Nanobody changes against a bacterial histidine kinase domain

The target is a bacterial signal transduction histidine kinase dimerisation/phosphoacceptor domain-containing protein, or possibly one domain of it.

Target sequence: MRPEPSGPAADGGERTMESREAVDERVRALEEVCREVRRLAHALNQPLTAVVGNAELLALDVEDPELAEGIERIVREARRMSDLVQELAETARRSGSDGVPSG

Starting nanobody, numbered sequentially along the chain: QVQLVESGGGLVQPGGSLRLSCAASGFTFSEKFMSWVRQAPGEGFEWVSSIDTDGETYDGDSAKGRFTTSRDDAKNTLYLQMSNLQPEDTGVYYCATGLGGLDKRGSISWGQGTQVTVSS

Here is the predicted structure of the unmutated complex.
């Protein structure tokens, strides 16, 4: 005659391991998305740098004040876009859990 | 005081190669966005390429596939390796700080330029 087991320790341990593995996969997936968002944000700086560089060079030779103002506006908007891109990258960094090594 | 001194220009035949150098002093080179710019005779300035403080490069249309920009922060030196040069690459090549930077931190400074002439 065997007394009933007092608990489901074996079942709880197995469920805990599977739940932990499922959580770990979701964390890795989130980290991968955040890394990709940061990579794309950095890549956007490629065309923005080209826009700013070419616009600043054009401005060196411009004497027409209306054209100069147009060039200045282009540069301001490109830098504003760069600020938004940096904010997006920072948001992705925070969402991917600060301090987690990317490895 | 900021100083930028370009060198390495010269006369080369079409298809040839040159390596330009820009020796920098008077500022913390490793913290500056650096650029190459050129000007053909009688024309405006053309942005050639830039390199950020992490060593990532940003290439204009003229540089893609033919020119490689690099930096050596220990030597305070910016480089432009040019290959497959053509007559339209003829001009004065300048080293600049601050040009094209997405973070506006300070003024643009220029070197005196080095002449590149591509002719048969």
């Amino acid at each position: 005659m065997r007394p009933e087991p007092s608990g489901p320790a074996a079942d709880g341990g197995e469920r805990t391991m599977e739940s932990r593995e499922a959580v770990d996969e979701r964390v890795r997936a989130l980290e991968e998305v955040c890394r990709e968002v940061r990579r794309l944000a950095h890549a956007l700086n490629q065309p923005l740098t080209a826009v700013v560089g070419n616009a600043e060079l054009l401005a060196l030779d411009v004497e027409d004040p209306e054209l100069a103002e147009g060039i200045e506006r282009i540069v301001r908007e490109a830098r504003r876009m760069s600020d938004l891109v940096q904010e997006l990258a920072e948001t992705a960094r925070r969402s991917g859990s600060d301090g987690v090594p990317s490895g | 005081q900021v100083q930028l001194v370009e060198s390495g220009g010269g006369l080369v035949q079409p298809g040839g190669s040159l390596r330009l150098s820009c020796a920098a002093s008077g500022f913390t080179f490793s913290e500056k966005f650096m650029s190459w710019v050129r000007q053909a005779p009688g024309e405006g300035f053309e942005w050639v390429s830039s390199i950020d403080t992490d060593g990532e490069t940003y290439d204009g249309d003229s540089a893609k596939g033919r020119f490689t920009t690099s930096r050596d922060d220990a030597k305070n030196t910016l480089y432009l390796q040019m290959s497959n040069l053509q007559p339209e690459d003829t001009g004065v090549y300048y080293c600049a700080t601050g040009l094209g930077g997405l973070d506006k931190r300070g003024s643009i400074s220029w070197g005196q330029g080095t002449q590149v002439t591509v002719s048969s």

All structures and binding effects here are model predictions, so experiments might show something different.

1. Problem: With the starting binder as the reference, what does L99R+G100V do in CDR3? Solution: It is predicted to weaken binding greatly. In the reference, binder L99 lies against target L57, and the backbone of binder G100 hydrogen-bonds to target E56. The mutant cannot be placed reliably. Arginine may suit the greasy leucine contact poorly, or valine may restrict a backbone that needs glycine's freedom.

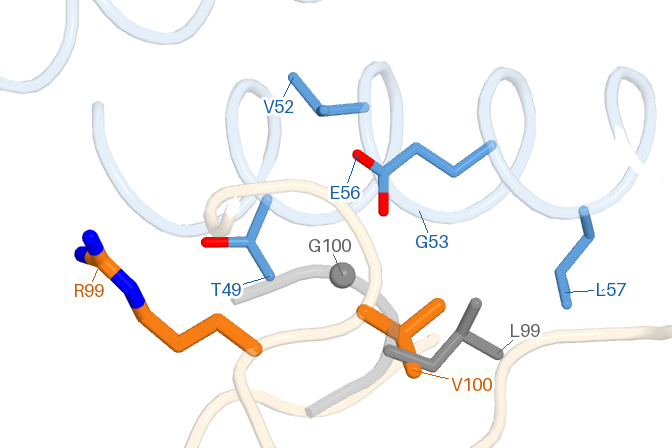
G100V and L99R near target T49, V52, G53, E56 and L57, with old side chains gray, new ones orange and target residues blue. In every panel, a dashed line is a polar contact in that particular model; the text counts only contacts that most of the models share.

2. Problem: How does E56I+T57R+L99F+I108T, spanning CDR2 and CDR3, compare with the reference? Solution: Weaker binding is predicted. Binder positions 56 and 57 lose their hydrogen bonds to target H42 and Q46, and isoleucine only grazes target R38. Binder F99 meets target N45 and Q86 instead of L57, while T108 loses a faint touch on target E56. The binder shifts, bringing its F33 to target A89 and its Y58 to target R38 and R39, apparently without making up the losses.

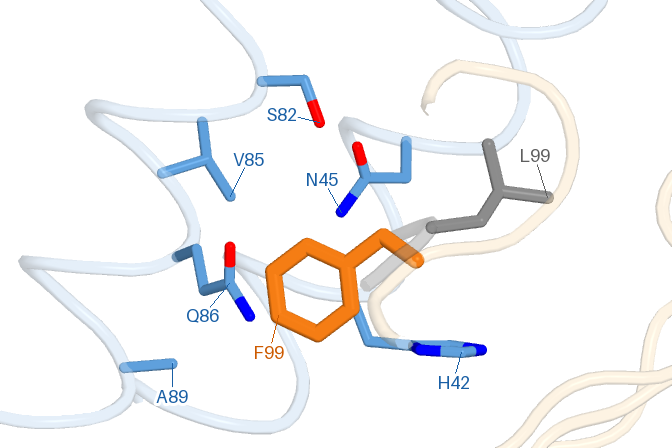
L99F near target N45, Q86 and A89, with the old binder laid onto the new pose.

3. Problem: What follows when F33Q+Y58S replaces aromatic residues in CDR1 and CDR2? Solution: Predicted binding stays about the same, so the reference is kept. Binder Q33 only brushes target T49, where phenylalanine had rested. Binder S58 retains tyrosine's contacts with target Q46 and T49 but loses N45. Neither ring seems essential, though a shift that brings binder L99 against target G53 may compensate.

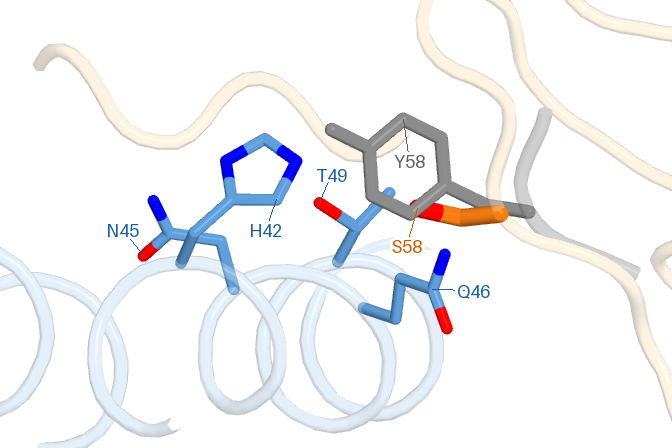
Y58S beside target H42, N45, Q46 and T49.

4. Problem: What is the effect of F33N+G98H in CDR1 and CDR3? Solution: The mutant is predicted to bind about as well as the reference and is not carried forward. Binder N33 gives up the contact with target T49, and H98 skims target E56 as glycine did. The backbone of binder D59 gains a hydrogen bond to target Q46. Again, the ring at binder position 33 looks dispensable.

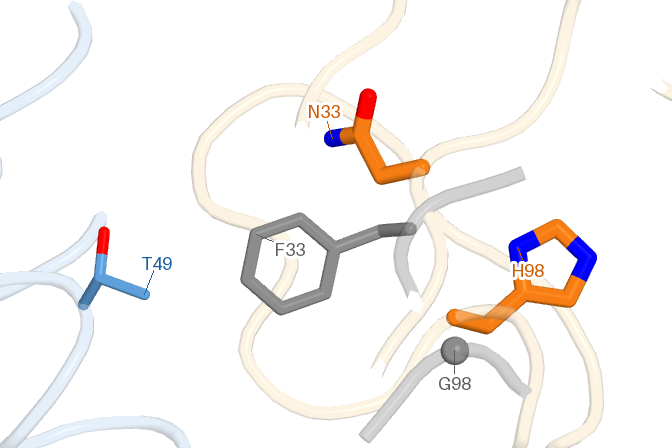
F33N and G98H, shown with target T49.

5. Problem: How does the binder fare with T57I+Y58A+L99P+I108L in CDR2 and CDR3? Solution: These changes are predicted to weaken binding severely, leaving no dependable arrangement. In the reference, binder T57 bonds through its backbone to target Q46, Y58 covers target N45, Q46 and T49, L99 meets target L57, and I108 grazes target E56. Proline could distort CDR3 while alanine removes contact area, but their effects cannot be separated.

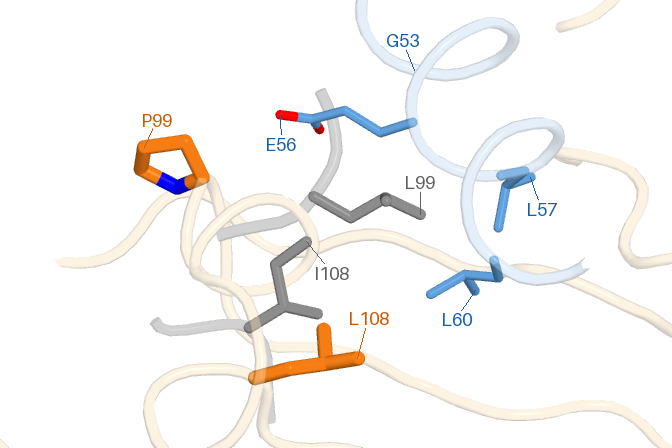
L99P and I108L near target G53, E56, L57 and L60, with the mutant laid onto the earlier pose.

6. Problem: What happens when F33N+E56L+G100Q+L102H alters all three loops? Solution: The prediction is that binding weakens. Binder L102 had nestled among target N45, L48, T49, V52 and S82, whereas the more polar histidine lies against target R79. Binder L56 touches target H42 but cannot make glutamate's hydrogen bond, and Q100 trades the backbone bond to target E56 for contact with target T49, which binder N33 leaves. In the shifted pose, binder W47 reaches target G53 and binder D59 bonds to target Q46, seemingly too little in return.

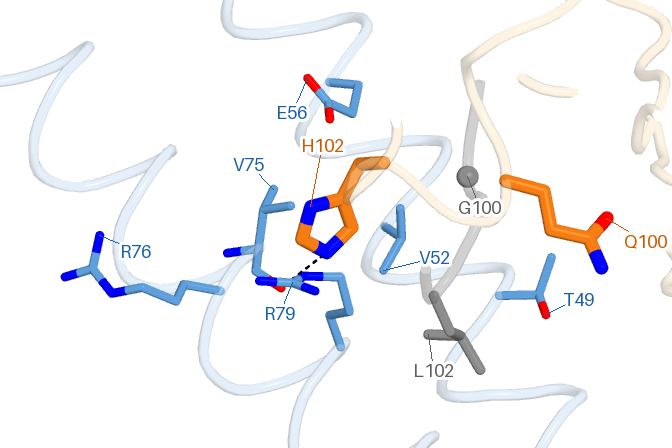
L102H and G100Q near target T49, V52, E56 and R79, with the old binder laid onto the new pose.

7. Problem: What does K32T+K104P+R105S+I108T do in CDR1 and CDR3? Solution: A large drop in binding is predicted, and the mutant has no trustworthy placement. The old contacts do not explain this: binder K32 and R105 make no lasting contact, while K104 and I108 merely brush target R79 and E56, respectively. An altered loop shape is one possibility.

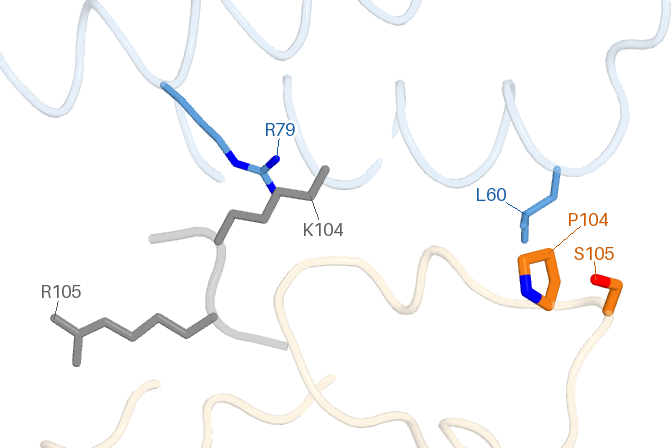
K104P and R105S with target L60 and R79, the mutant laid onto the earlier pose.

8. Problem: How does S107K+I108T, late in CDR3, affect binding? Solution: It leaves predicted binding essentially unchanged, and the starting design remains the reference. Binder position 107 stays off the target as either serine or lysine, and T108 loses isoleucine's slight touch on target E56. The pose shifts, but that touch appears to count for little here.

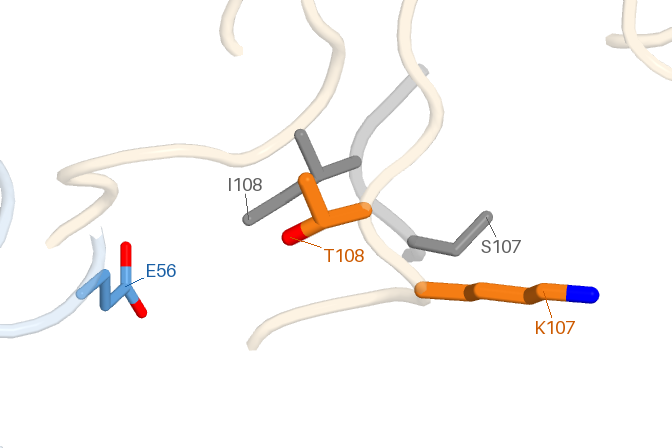
I108T and S107K, shown with target E56.

9. Problem: What comes of T57S+L102R in CDR2 and CDR3? Solution: The pair is predicted to weaken binding. Binder S57 loses the backbone bond to target Q46, and R102 leaves leucine's patch around target L48 and V52 without finding a steady partner. A long, charged side chain probably fits that partly hydrophobic patch badly. The displaced binder gains a backbone bond from its F45 to target N54, and its Y58 and I108 reach target R39 and T49, respectively.

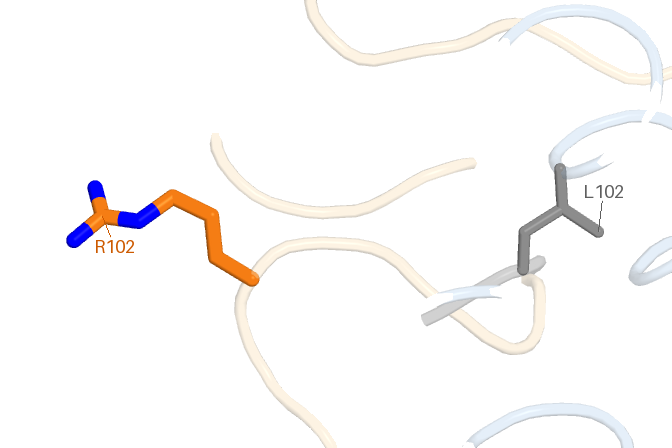
L102R, with the old binder laid onto the new pose and no target residue close enough to draw.

10. Problem: How does G98N+S107K in CDR3 compare with the reference? Solution: Binding is expected to weaken. Binder N98 hydrogen-bonds to target D83, where glycine had only skimmed target E56, and K107 remains out of contact. The binder shifts, and its L99 gains contact with target T49. These gains do not explain the decline, but they show that a new hydrogen bond need not improve a design.

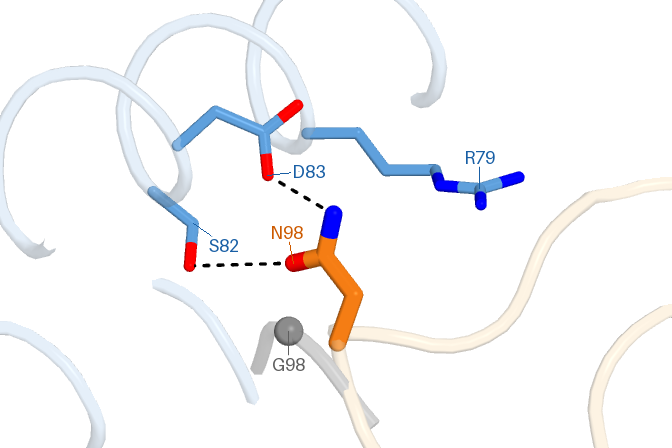
G98N near target R79, S82 and D83, with the old binder laid onto the new pose.

11. Problem: What is the result of D52R+Y58L+G101N+L102T across CDR2 and CDR3? Solution: Predicted binding weakens sharply, with no reliable complex to inspect. In the reference, binder D52 grazes target H42, Y58 spans target N45, Q46 and T49, and the G101 backbone bonds to target R79. Threonine is shorter and more polar than binder L102 and may underfill the patch by target L48 and V52, although the charge reversal or the other changes could also be responsible.

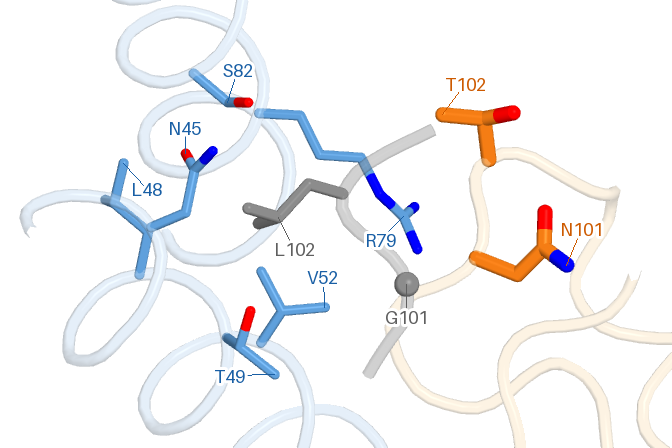
L102T and G101N near target N45, L48, T49, V52, R79 and S82, with the mutant laid onto the earlier pose.

12. Problem: What does G101S+S107K do in CDR3? Solution: It is predicted to strengthen binding, and this mutant becomes the reference. Binder S101 keeps glycine's backbone hydrogen bond to target R79, while K107 has no steady target contact. The pose shifts, but the contacts offer no clear reason for the gain. Serine might limit the loop's flexibility, though neither change is tested alone.

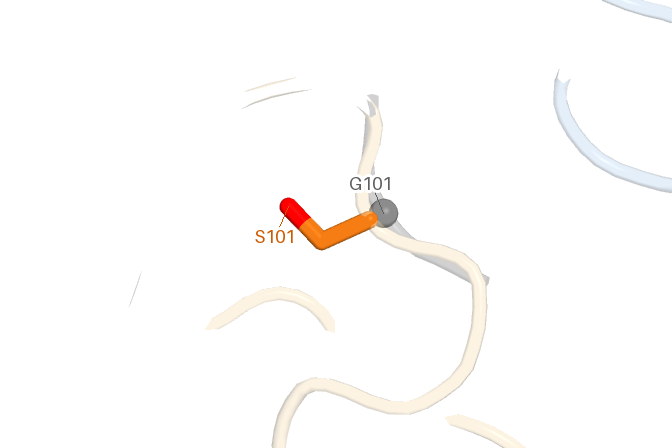
G101S, with no target residue near enough to be drawn.

13. Problem: Against the new reference, how does K32T+K104P in CDR1 and CDR3 fare? Solution: Much weaker binding is predicted, and the binder's position becomes uncertain. Binder K32 had no stable contact and K104 only brushed target R79, so lost contacts hardly account for this. Proline restricts the backbone and may be awkward in this particular loop sequence.

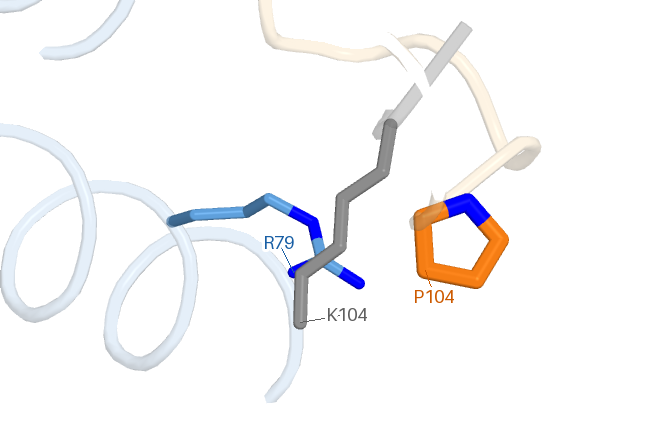
K104P, shown with target R79.

14. Problem: What happens when the same reference receives K32T+G98N+D103S+K104P in CDR1 and CDR3? Solution: The combination is predicted to strengthen binding and becomes the next reference. Binder T32 stays clear of the target, N98 grazes target E56 as glycine did, and S103 and P104 lose faint contacts with target R79. None of this explains the improvement. Only G98N+D103S separates this mutant from mutant 13, so one or both may let the loop accommodate proline. G98N was also in the weaker mutant 10, which suggests that context matters.

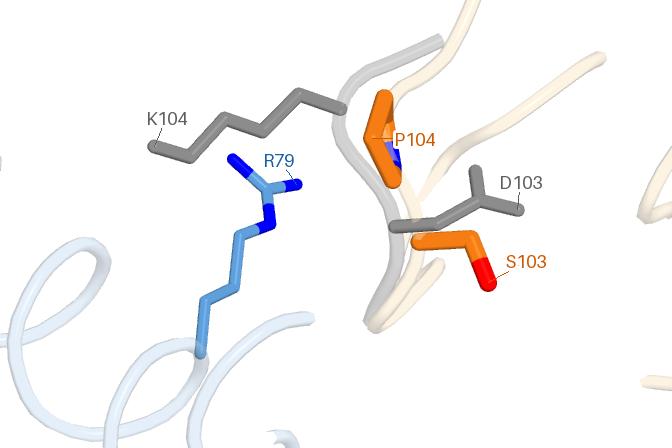
K104P and D103S, shown with target R79.

15. Problem: How does this reference respond to S50D+S103P in CDR2 and CDR3? Solution: Its predicted binding is greatly weakened. Binder S50 had just touched target T49, whereas aspartate hydrogen-bonds to target H42 and Q46 and presses against the latter. Binder position 103 stays out of contact. The new bonds belong to a different pose altogether, so the added charge, or a proline next to binder P104, may disfavor the earlier fit.

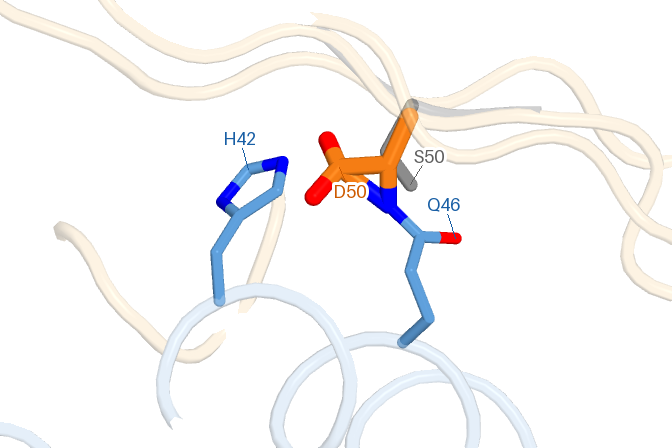
S50D near target H42 and Q46, with the old binder laid onto the new pose.

16. Problem: What is the effect of S101A+S103P+R105S+I108T, all in CDR3? Solution: The set is predicted to weaken binding. Binder A101 preserves the backbone bond to target R79, and positions 103 and 105 remain off the target. Binder I108 rests against target E56 in this reference, a contact the smaller threonine loses. That may cost more than losing the faint touch in mutant 8, or the other changes may reshape the loop.

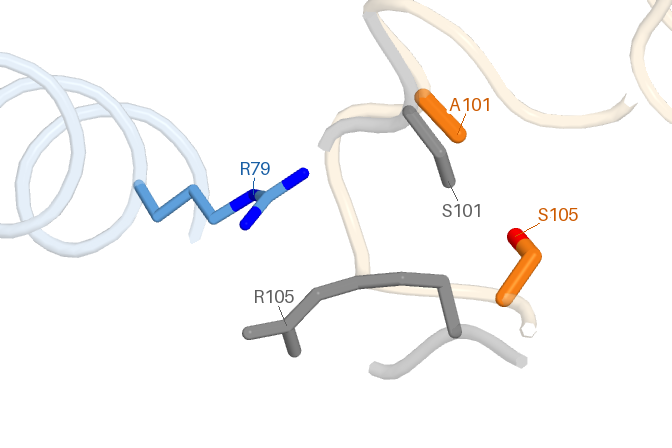
S101A and R105S, shown with target R79.

17. Problem: What follows from E56Y+G100R+L102V+S103N in CDR2 and CDR3? Solution: The mutant is predicted to bind far more weakly and cannot be positioned with confidence. In the reference, binder E56 lies against target H42 and hydrogen-bonds to it, the G100 backbone bonds to target E56, L102 fills the patch by target L48 and V52, and S103 has no steady partner. Arginine may crowd the loop, valine may fall short of the patch, and tyrosine lacks glutamate's charge.

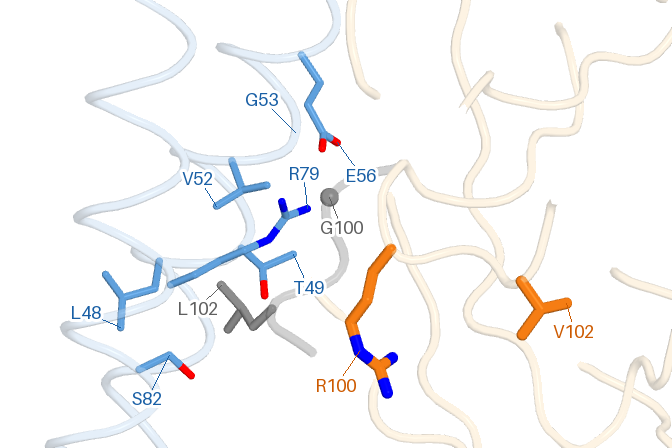
G100R and L102V near target L48, T49, V52, G53, E56, R79 and S82, with the mutant laid onto the earlier pose.

The best design overall is mutant 14, carrying K32T+G98N+G101S+D103S+K104P+S107K. It is predicted to bind far more strongly than the starting design, and its modelled interface is moderately confident.

Final sequence: QVQLVESGGGLVQPGGSLRLSCAASGFTFSETFMSWVRQAPGEGFEWVSSIDTDGETYDGDSAKGRFTTSRDDAKNTLYLQMSNLQPEDTGVYYCATNLGSLSPRGKISWGQGTQVTVSS

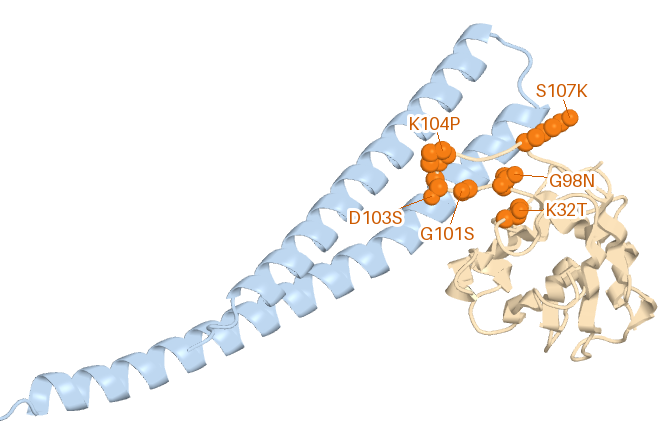
The final complex, with the target pale blue, the binder pale orange and side chains that differ from the start as orange spheres.

On this helical target, the predictions favor a hydrophobic core of contacts flanked by hydrogen bonds. Binder L102 sits among target N45, L48, T49, V52 and S82, while binder L99 meets target E56 and L57. The binder's framework, never varied here, supplies nonpolar and aromatic side chains: V37, F45 and W110 cover target L57, the latter two also reach L60, and W47 lies over target T49 and A50.

For hydrogen bonding, the predictions favor binder E56 facing target H42, and the backbones of binder T57, G100 and S101 facing target Q46, E56 and R79, respectively. Binder Y58 and I108 add contact area but can shrink in some settings, and binder position 33 tolerates polar residues.

The predictions argue against replacing binder E56, T57, L99, G100 or L102, since every mutant that does so fares worse, though always with other changes present. They also disfavor trading the established pose for a new hydrogen bond. What they favor is keeping the main contacts and tuning the surrounding CDR3 residues in combination, with proline at binder position 104 accepted only alongside G98N+D103S among the mutants tried.